Interviewer: The target is a DUF4911 domain-containing protein from Chryseobacterium.

Target sequence: MEKQNTGTPLEYSDSKYFVYFEVYPSEISKLKKIIQQIEGENTFMLEQEFGITCKINNQAIPEIVRELSAHNIAVYGVLSSSLLERSKNYSIDHLS

Starting nanobody: EVQLVESGGGLVQAGGSLRLSCVASGINSNLDYMAWYRQPPGNERDWVATIMLDFPMYADSVKGRFTVSRDNAKNTLYLQMNSLEPEDTATYYCWDMENKIWGQGTLVTVSS

In silico complex, binder last:
Amino acid sequence: MEKQNTGTPLEYSDSKYFVYFEVYPSEISKLKKIIQQIEGENTFMLEQEFGITCKINNQAIPEIVRELSAHNIAVYGVLSSSLLERSKNYSIDHLS
Amino acid sequence: EVQLVESGGGLVQAGGSLRLSCVASGINSNLDYMAWYRQPPGNERDWVATIMLDFPMYADSVKGRFTVSRDNAKNTLYLQMNSLEPEDTATYYCWDMENKIWGQGTLVTVSS
């Protein structure tokens, strides 16, 4: 396992990252259940007005998005701490 | 081992401003993943804001009036509260998402 894969789609380790999923407020309870189904009932979750920030494995992100789509739940955004951290290394100055 | 201490609360007139501080201390403390909550008298804690690295998120009731920022040199998280309303009266808490640690809270009272 190489350090340059950390936080990328190629990372298959057990590492977990903060990830925010944005949905309609009426869908937050379903989003919570989907996250729990995929990552476990004890998964860290912070419920916000328009979504949930959770601490999950990177490989769970596409599974959660696919499951939300299968339930016709619109996803308005996905924000990953791993991507935010990597964006600093890509010299994206507007994010500093 | 991580400790958070809020300050800056007080009595203020409606329309006024306050800046709350949350000072973090302890080995390896940092402010990368933080939240602000508030607890109105006799009610449960309500989410106010989350900041992940440099990306803040706000509850609709405070958006445009409150701003989260930090000063990493002072290991301090700030909540700038403008255009305060009586409904903003609450004890405000900072929360460390990584360590799951609450501060002790600072009381904000907004009078009409």

Every structure and outcome here is computed by a prediction model, and none is measured.

The first candidate is A35G+F55L. Binder Ala35 grazes target Leu46, and Phe55 in CDR2 rests on target Leu79. What happens?

Designer: Predicted binding is far weaker, and the model finds no reliable placement for the nanobody. Glycine may loosen the fold, or leucine may cover less hydrophobic surface, but these effects cannot be separated. The starting sequence remains the working design.

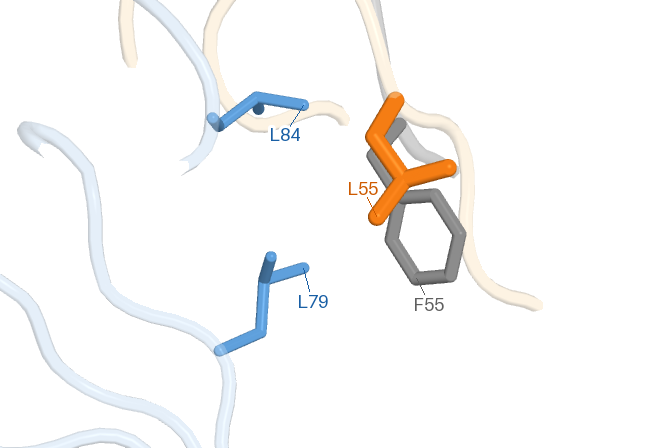
F55L beside target Leu79 and Leu84, with the old side chain gray, the new one orange and target residues blue. Dashes in these pictures mark polar contacts in a single prediction; the text counts only contacts that most of the models share.

Interviewer: What about N28G+A59K? Asn28 in CDR1 has no lasting target contact, and Ala59 in CDR2 just brushes target Glu49.

Designer: The modelled interaction gets stronger, and this becomes the working design. Gly28 remains out of contact and Lys59 only brushes Glu49, but binder Asp60 no longer presses against that like-charged residue. Reduced repulsion may explain the gain.

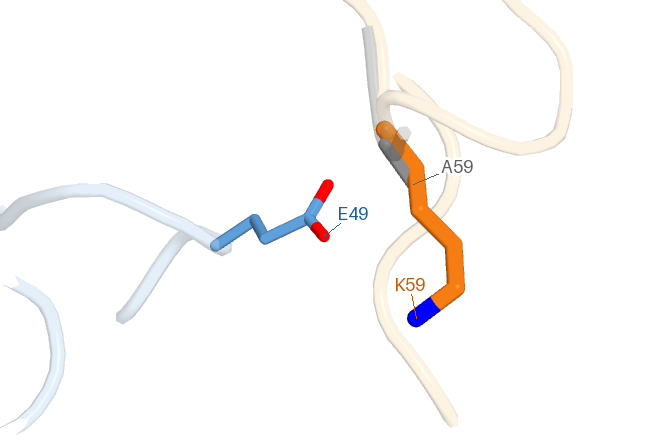
A59K near target Glu49.

Interviewer: In T50I+L53V, both in CDR2, Thr50 starts out hydrogen-bonded to target Gln48, and Leu53 lies against target Leu84 and Glu85.

Designer: This candidate is predicted to bind worse and is dropped. Ile50 contacts target Leu46 and Gln48 without the hydrogen bond, while Val53 adds target Lys88. Binder Lys59 gains a salt bridge to target Glu49, but binder Asp32 approaches the like-charged Glu85. The lost bond and new repulsion may outweigh the additions.

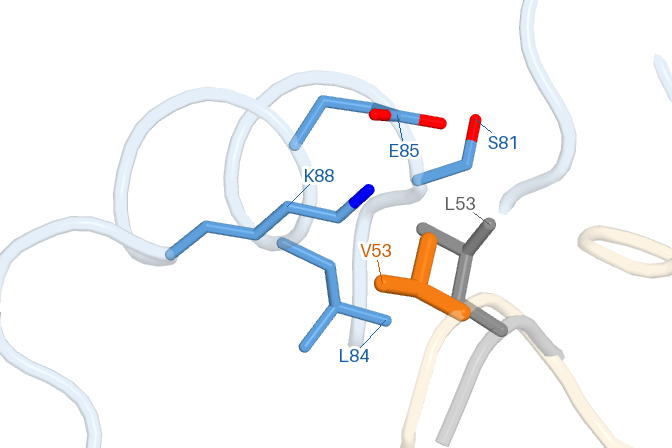
L53V among target Ser81, Leu84, Glu85 and Lys88.

Interviewer: And Y33W+T50H? Tyr33 in CDR1 sits against target Phe18 and Ser81, and Thr50 bonds to target Gln48.

Designer: The pair is expected to reduce affinity sharply, so it is not kept. No dependable complex emerges. Two larger side chains may crowd the interface.

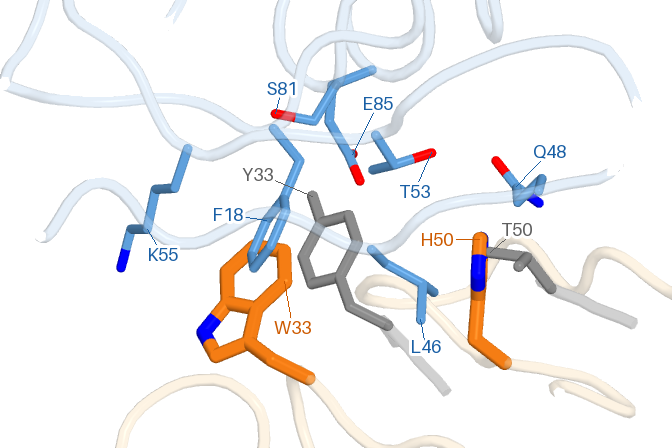
Y33W+T50H with target residues including Phe18, Gln48 and Ser81.

Interviewer: How does L31V+K100E fare? Leu31 in CDR1 makes no consistent contact, and Lys100 in CDR3 leans on target Phe44.

Designer: It is predicted to boost binding, and both edits join the working design. Val31 stays out of contact and Glu100 still leans on Phe44, so the contacts do not explain the gain. A negative charge may be better suited to the surface around target Lys55.

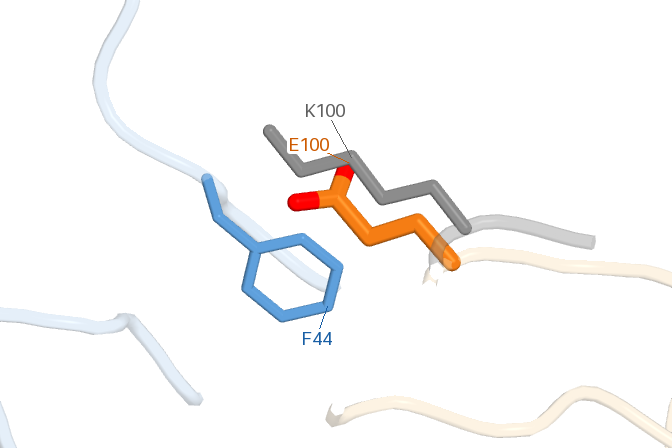
K100E beside target Phe44.

Interviewer: E98W+E100M replaces two CDR3 glutamates, which touch target Phe18 and Phe44 respectively.

Designer: The modelled interaction gets much weaker, so both glutamates stay. The replacements retain those partners, and Trp98 also reaches target Lys55. Removing two negative charges near that lysine probably costs more than the hydrophobic contact returns.

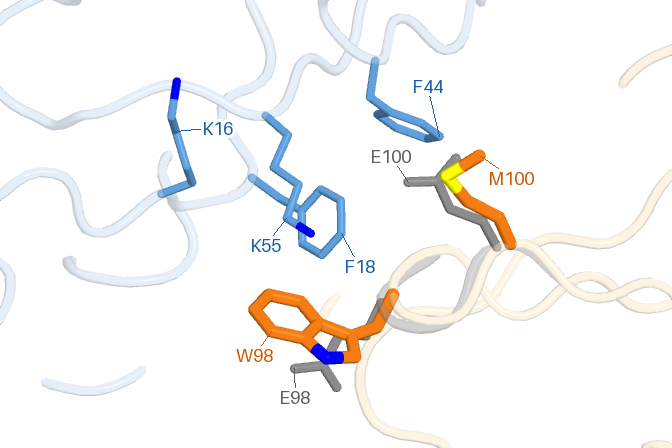
E98W+E100M with target Lys16, Phe18, Phe44 and Lys55.

Interviewer: What of L53W+F55V? Leu53 meets the target helix at Leu84 and Glu85, and Phe55 covers target Leu79.

Designer: Predicted binding is far weaker, and the pair is dropped. Trp53 hydrogen-bonds to Glu85 and trades Leu84 for target Lys88, while Val55 touches Leu79 and Leu84. The contacts offer no clear cause, though redistributing bulk may strain CDR2.

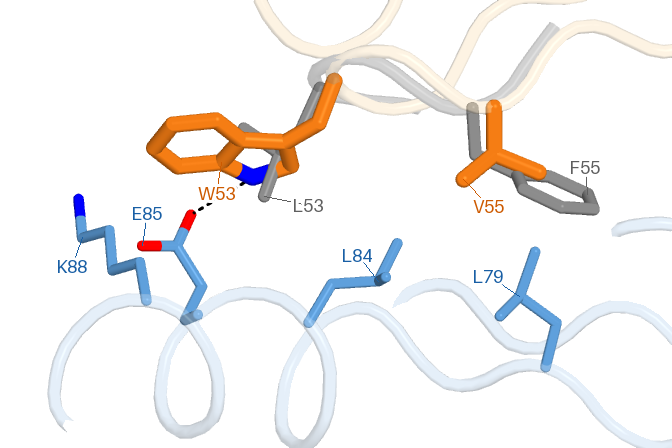
L53W+F55V against target Leu79, Leu84, Glu85 and Lys88.

Interviewer: Next is Y33T+D54M. Tyr33 now hydrogen-bonds to target Glu85 besides touching Phe18 and Ser81, and Asp54 in CDR2 contacts target Ile92.

Designer: This is predicted to diminish binding greatly, and neither edit is kept. The nanobody has no convincing docked position. Losing the aromatic ring is a plausible cause, but losing the aspartate could also matter.

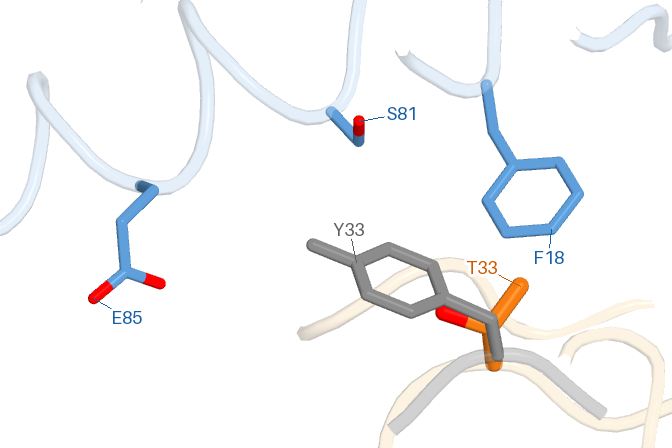
Y33T near target Phe18, Ser81 and Glu85.

Interviewer: Y33V+E100I changes that same tyrosine, along with the glutamate on target Phe44.

Designer: It is predicted to bind worse and is set aside. Val33 keeps target Phe18 but loses Ser81 and the Glu85 bond, while Ile100 stays on Phe44. Shorter reach, lost charge or both may be responsible.

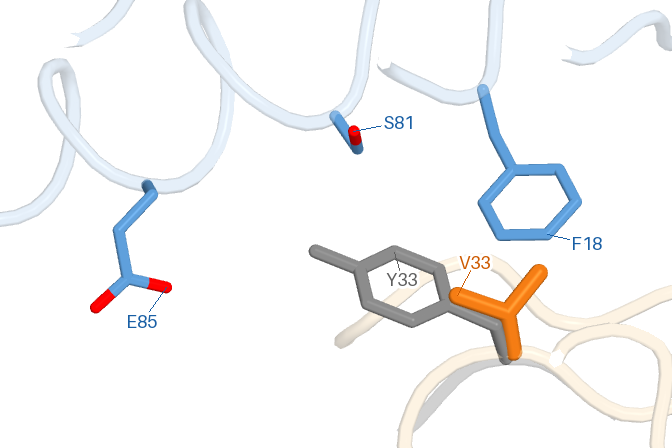
Y33V with target Phe18, Ser81 and Glu85.

Interviewer: And Y33F+M97L? Tyr33 has the same partners, and Met97 in CDR3 nestles against target Phe18, Phe44 and Leu46.

Designer: Predicted binding is about the same, and the working design stands. Phe33 retains target Phe18 and Ser81 without the Glu85 bond, and Leu97 keeps methionine's partners. This suggests that the ring at binder position 33 matters more than its hydroxyl.

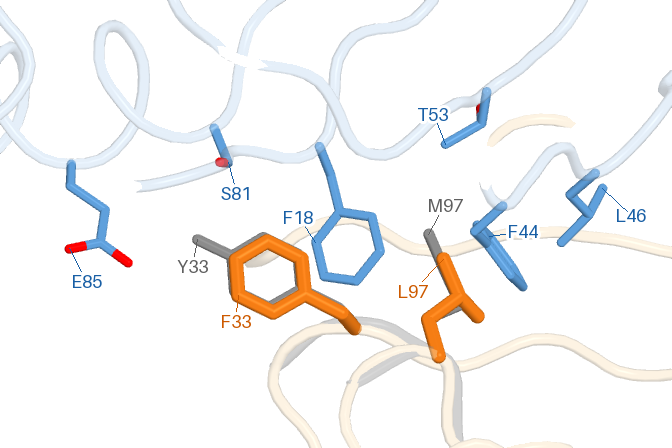
Y33F+M97L with target residues including Phe18, Phe44, Leu46 and Ser81.

Interviewer: K59A+M97L pairs that methionine edit with removal of the lysine grazing target Glu49.

Designer: The modelled interaction gets far weaker, so neither edit stays. Leu97 now holds only target Phe18, and binder Glu100 loses target Phe44. Since M97L is tolerated alongside Y33F, suspicion falls on K59A or the combination.

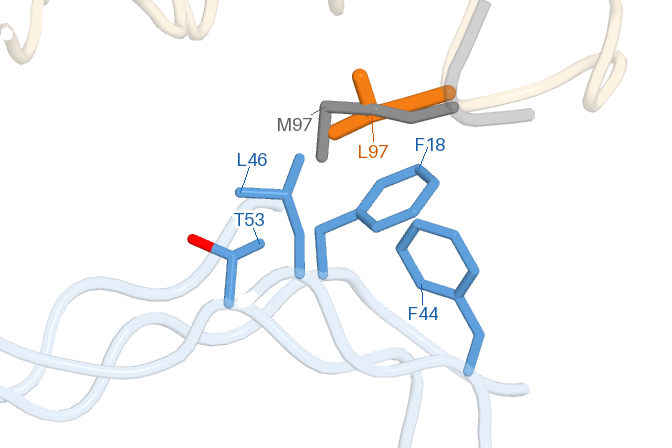
M97L among target Phe18, Phe44, Leu46 and Thr53.

Interviewer: What about T50M+K59R, at the threonine bonded to target Gln48 and the lysine near target Glu49?

Designer: It is expected to reduce affinity substantially and is discarded. Met50 touches target Thr53 instead of bonding to Gln48, Arg59 has no stable contact, and binder Met97 loses target Phe44 and Leu46. The longer side chain at 50 may displace its neighbours.

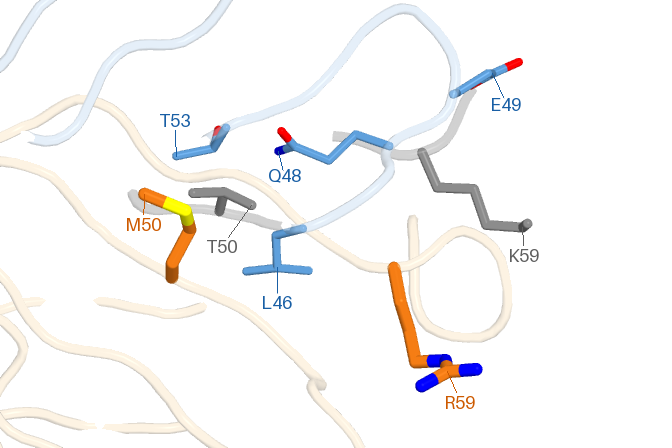
T50M+K59R with target Leu46, Gln48, Glu49 and Thr53.

Interviewer: G28N+K59A restores two starting residues. Gly28 has no regular partner, and Lys59 only skims target Glu49.

Designer: This candidate is predicted to bind much worse, so Gly28 and Lys59 remain. The contacts are unchanged and do not explain why. Lysine may offer longer-range attraction, or glycine may favor a useful loop shape.

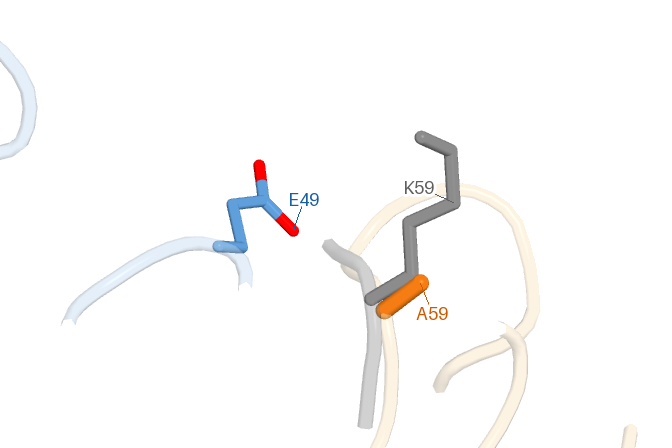
K59A beside target Glu49.

Interviewer: Consider Y33L+E100Q. Tyr33 engages target Phe18, Ser81 and Glu85, and Glu100 rests on target Phe44.

Designer: Predicted binding is much weaker, and the working design holds. Leu33 keeps Phe18 and Ser81 but lacks the hydrogen bond, Gln100 hardly reaches Phe44, and binder Met97 loses target Phe44 and Leu46. Ring and charge again disappear together, and either could matter.

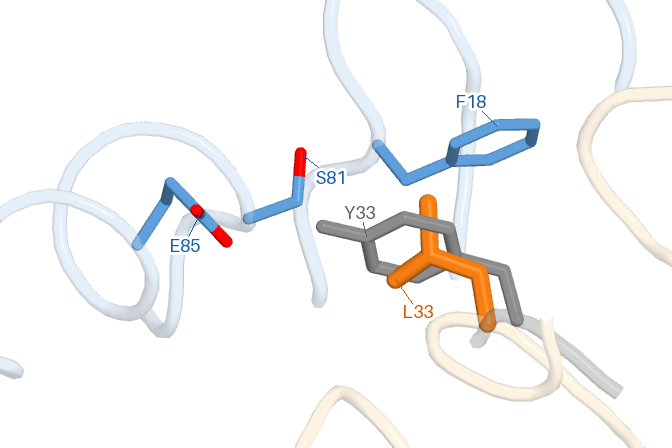
Y33L near target Phe18, Ser81 and Glu85.

Interviewer: How about M52L+W95I? Met52 in CDR2 spans target Leu79 and Leu84, and Trp95 in CDR3 lies on target Phe44.

Designer: The pair is expected to enhance affinity and enters the working design. Leu52 keeps only Leu84, and Ile95 just grazes Phe44. However, binder Tyr37 in the framework now contacts target Leu46 and hydrogen-bonds to the backbone of target Glu47. Less bulk may let the framework settle against that strand.

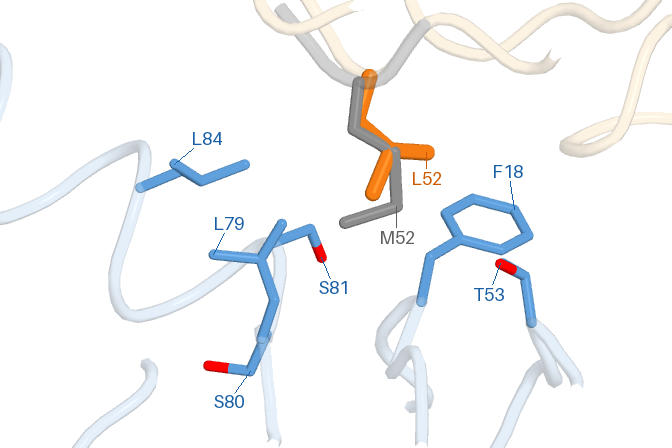
M52L with target residues including Phe18, Leu79 and Leu84.

Interviewer: And M97F+E100W? Met97 now touches target Phe18, Phe44 and Thr53, while Glu100 touches Phe44 and forms a salt bridge with target Lys55.

Designer: It is predicted to diminish binding severely and is dropped. Phe97 contacts target Phe18, Phe44 and Leu46, and Trp100 stays on Phe44. The salt bridge disappears, as does binder Glu98's backbone hydrogen bond to Lys55. Aromatic bulk seems a poor substitute for those polar links.

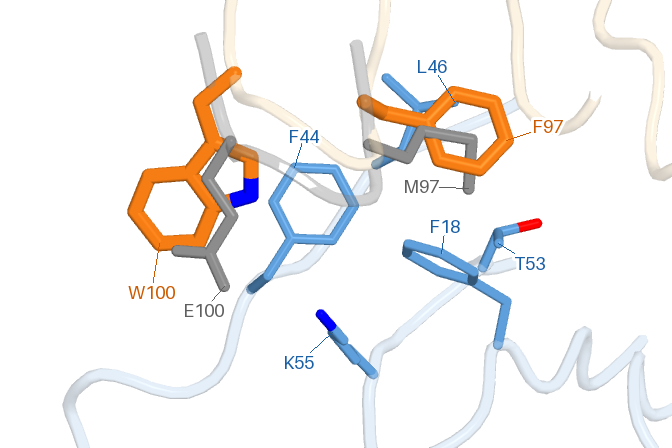
M97F+E100W with target Phe18, Phe44, Leu46, Thr53 and Lys55.

Interviewer: Which design comes out best overall?

Designer: The one carrying N28G+L31V+M52L+A59K+W95I+K100E. It is predicted to bind far better than the start, with a confidently modelled interface.

Final sequence: EVQLVESGGGLVQAGGSLRLSCVASGIGSNVDYMAWYRQPPGNERDWVATILLDFPMYKDSVKGRFTVSRDNAKNTLYLQMNSLEPEDTATYYCIDMENEIWGQGTLVTVSS

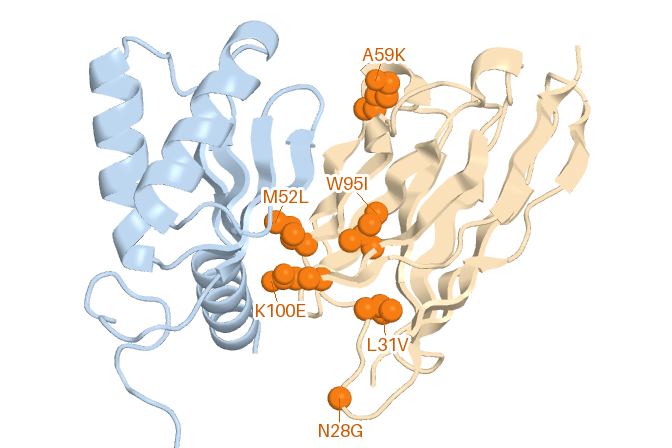
The final complex, with the target pale blue, the binder pale orange and side chains that differ from the start as orange spheres.

Interviewer: What does this target want from a binder?

Designer: The predictions favor moderately sized hydrophobic contacts bordered by specific polar ones, although paired edits make each position's preference an inference. Target Phe18 and Phe44 appear to suit an aromatic ring at binder position 33, tyrosine or phenylalanine, and methionine at 97, with leucine tolerated in one setting. Binder leucines at 52 and 53 meet the target helix.

Along target residues 46 to 50, the predictions favor a small hydrogen-bonding threonine at binder position 50, supported by framework Tyr37, Trp47 and Asp60, with isoleucine at 95 perhaps making room. They also favor binder Glu98 and Glu100 near target Lys55, and binder Lys59 near target Glu49, together with Gly28.

They argue against non-aromatic residues at binder position 33, larger ones at 50, and trading the CDR3 glutamates for uncharged or bulky side chains. Extra contacts alone do not reliably strengthen predicted binding.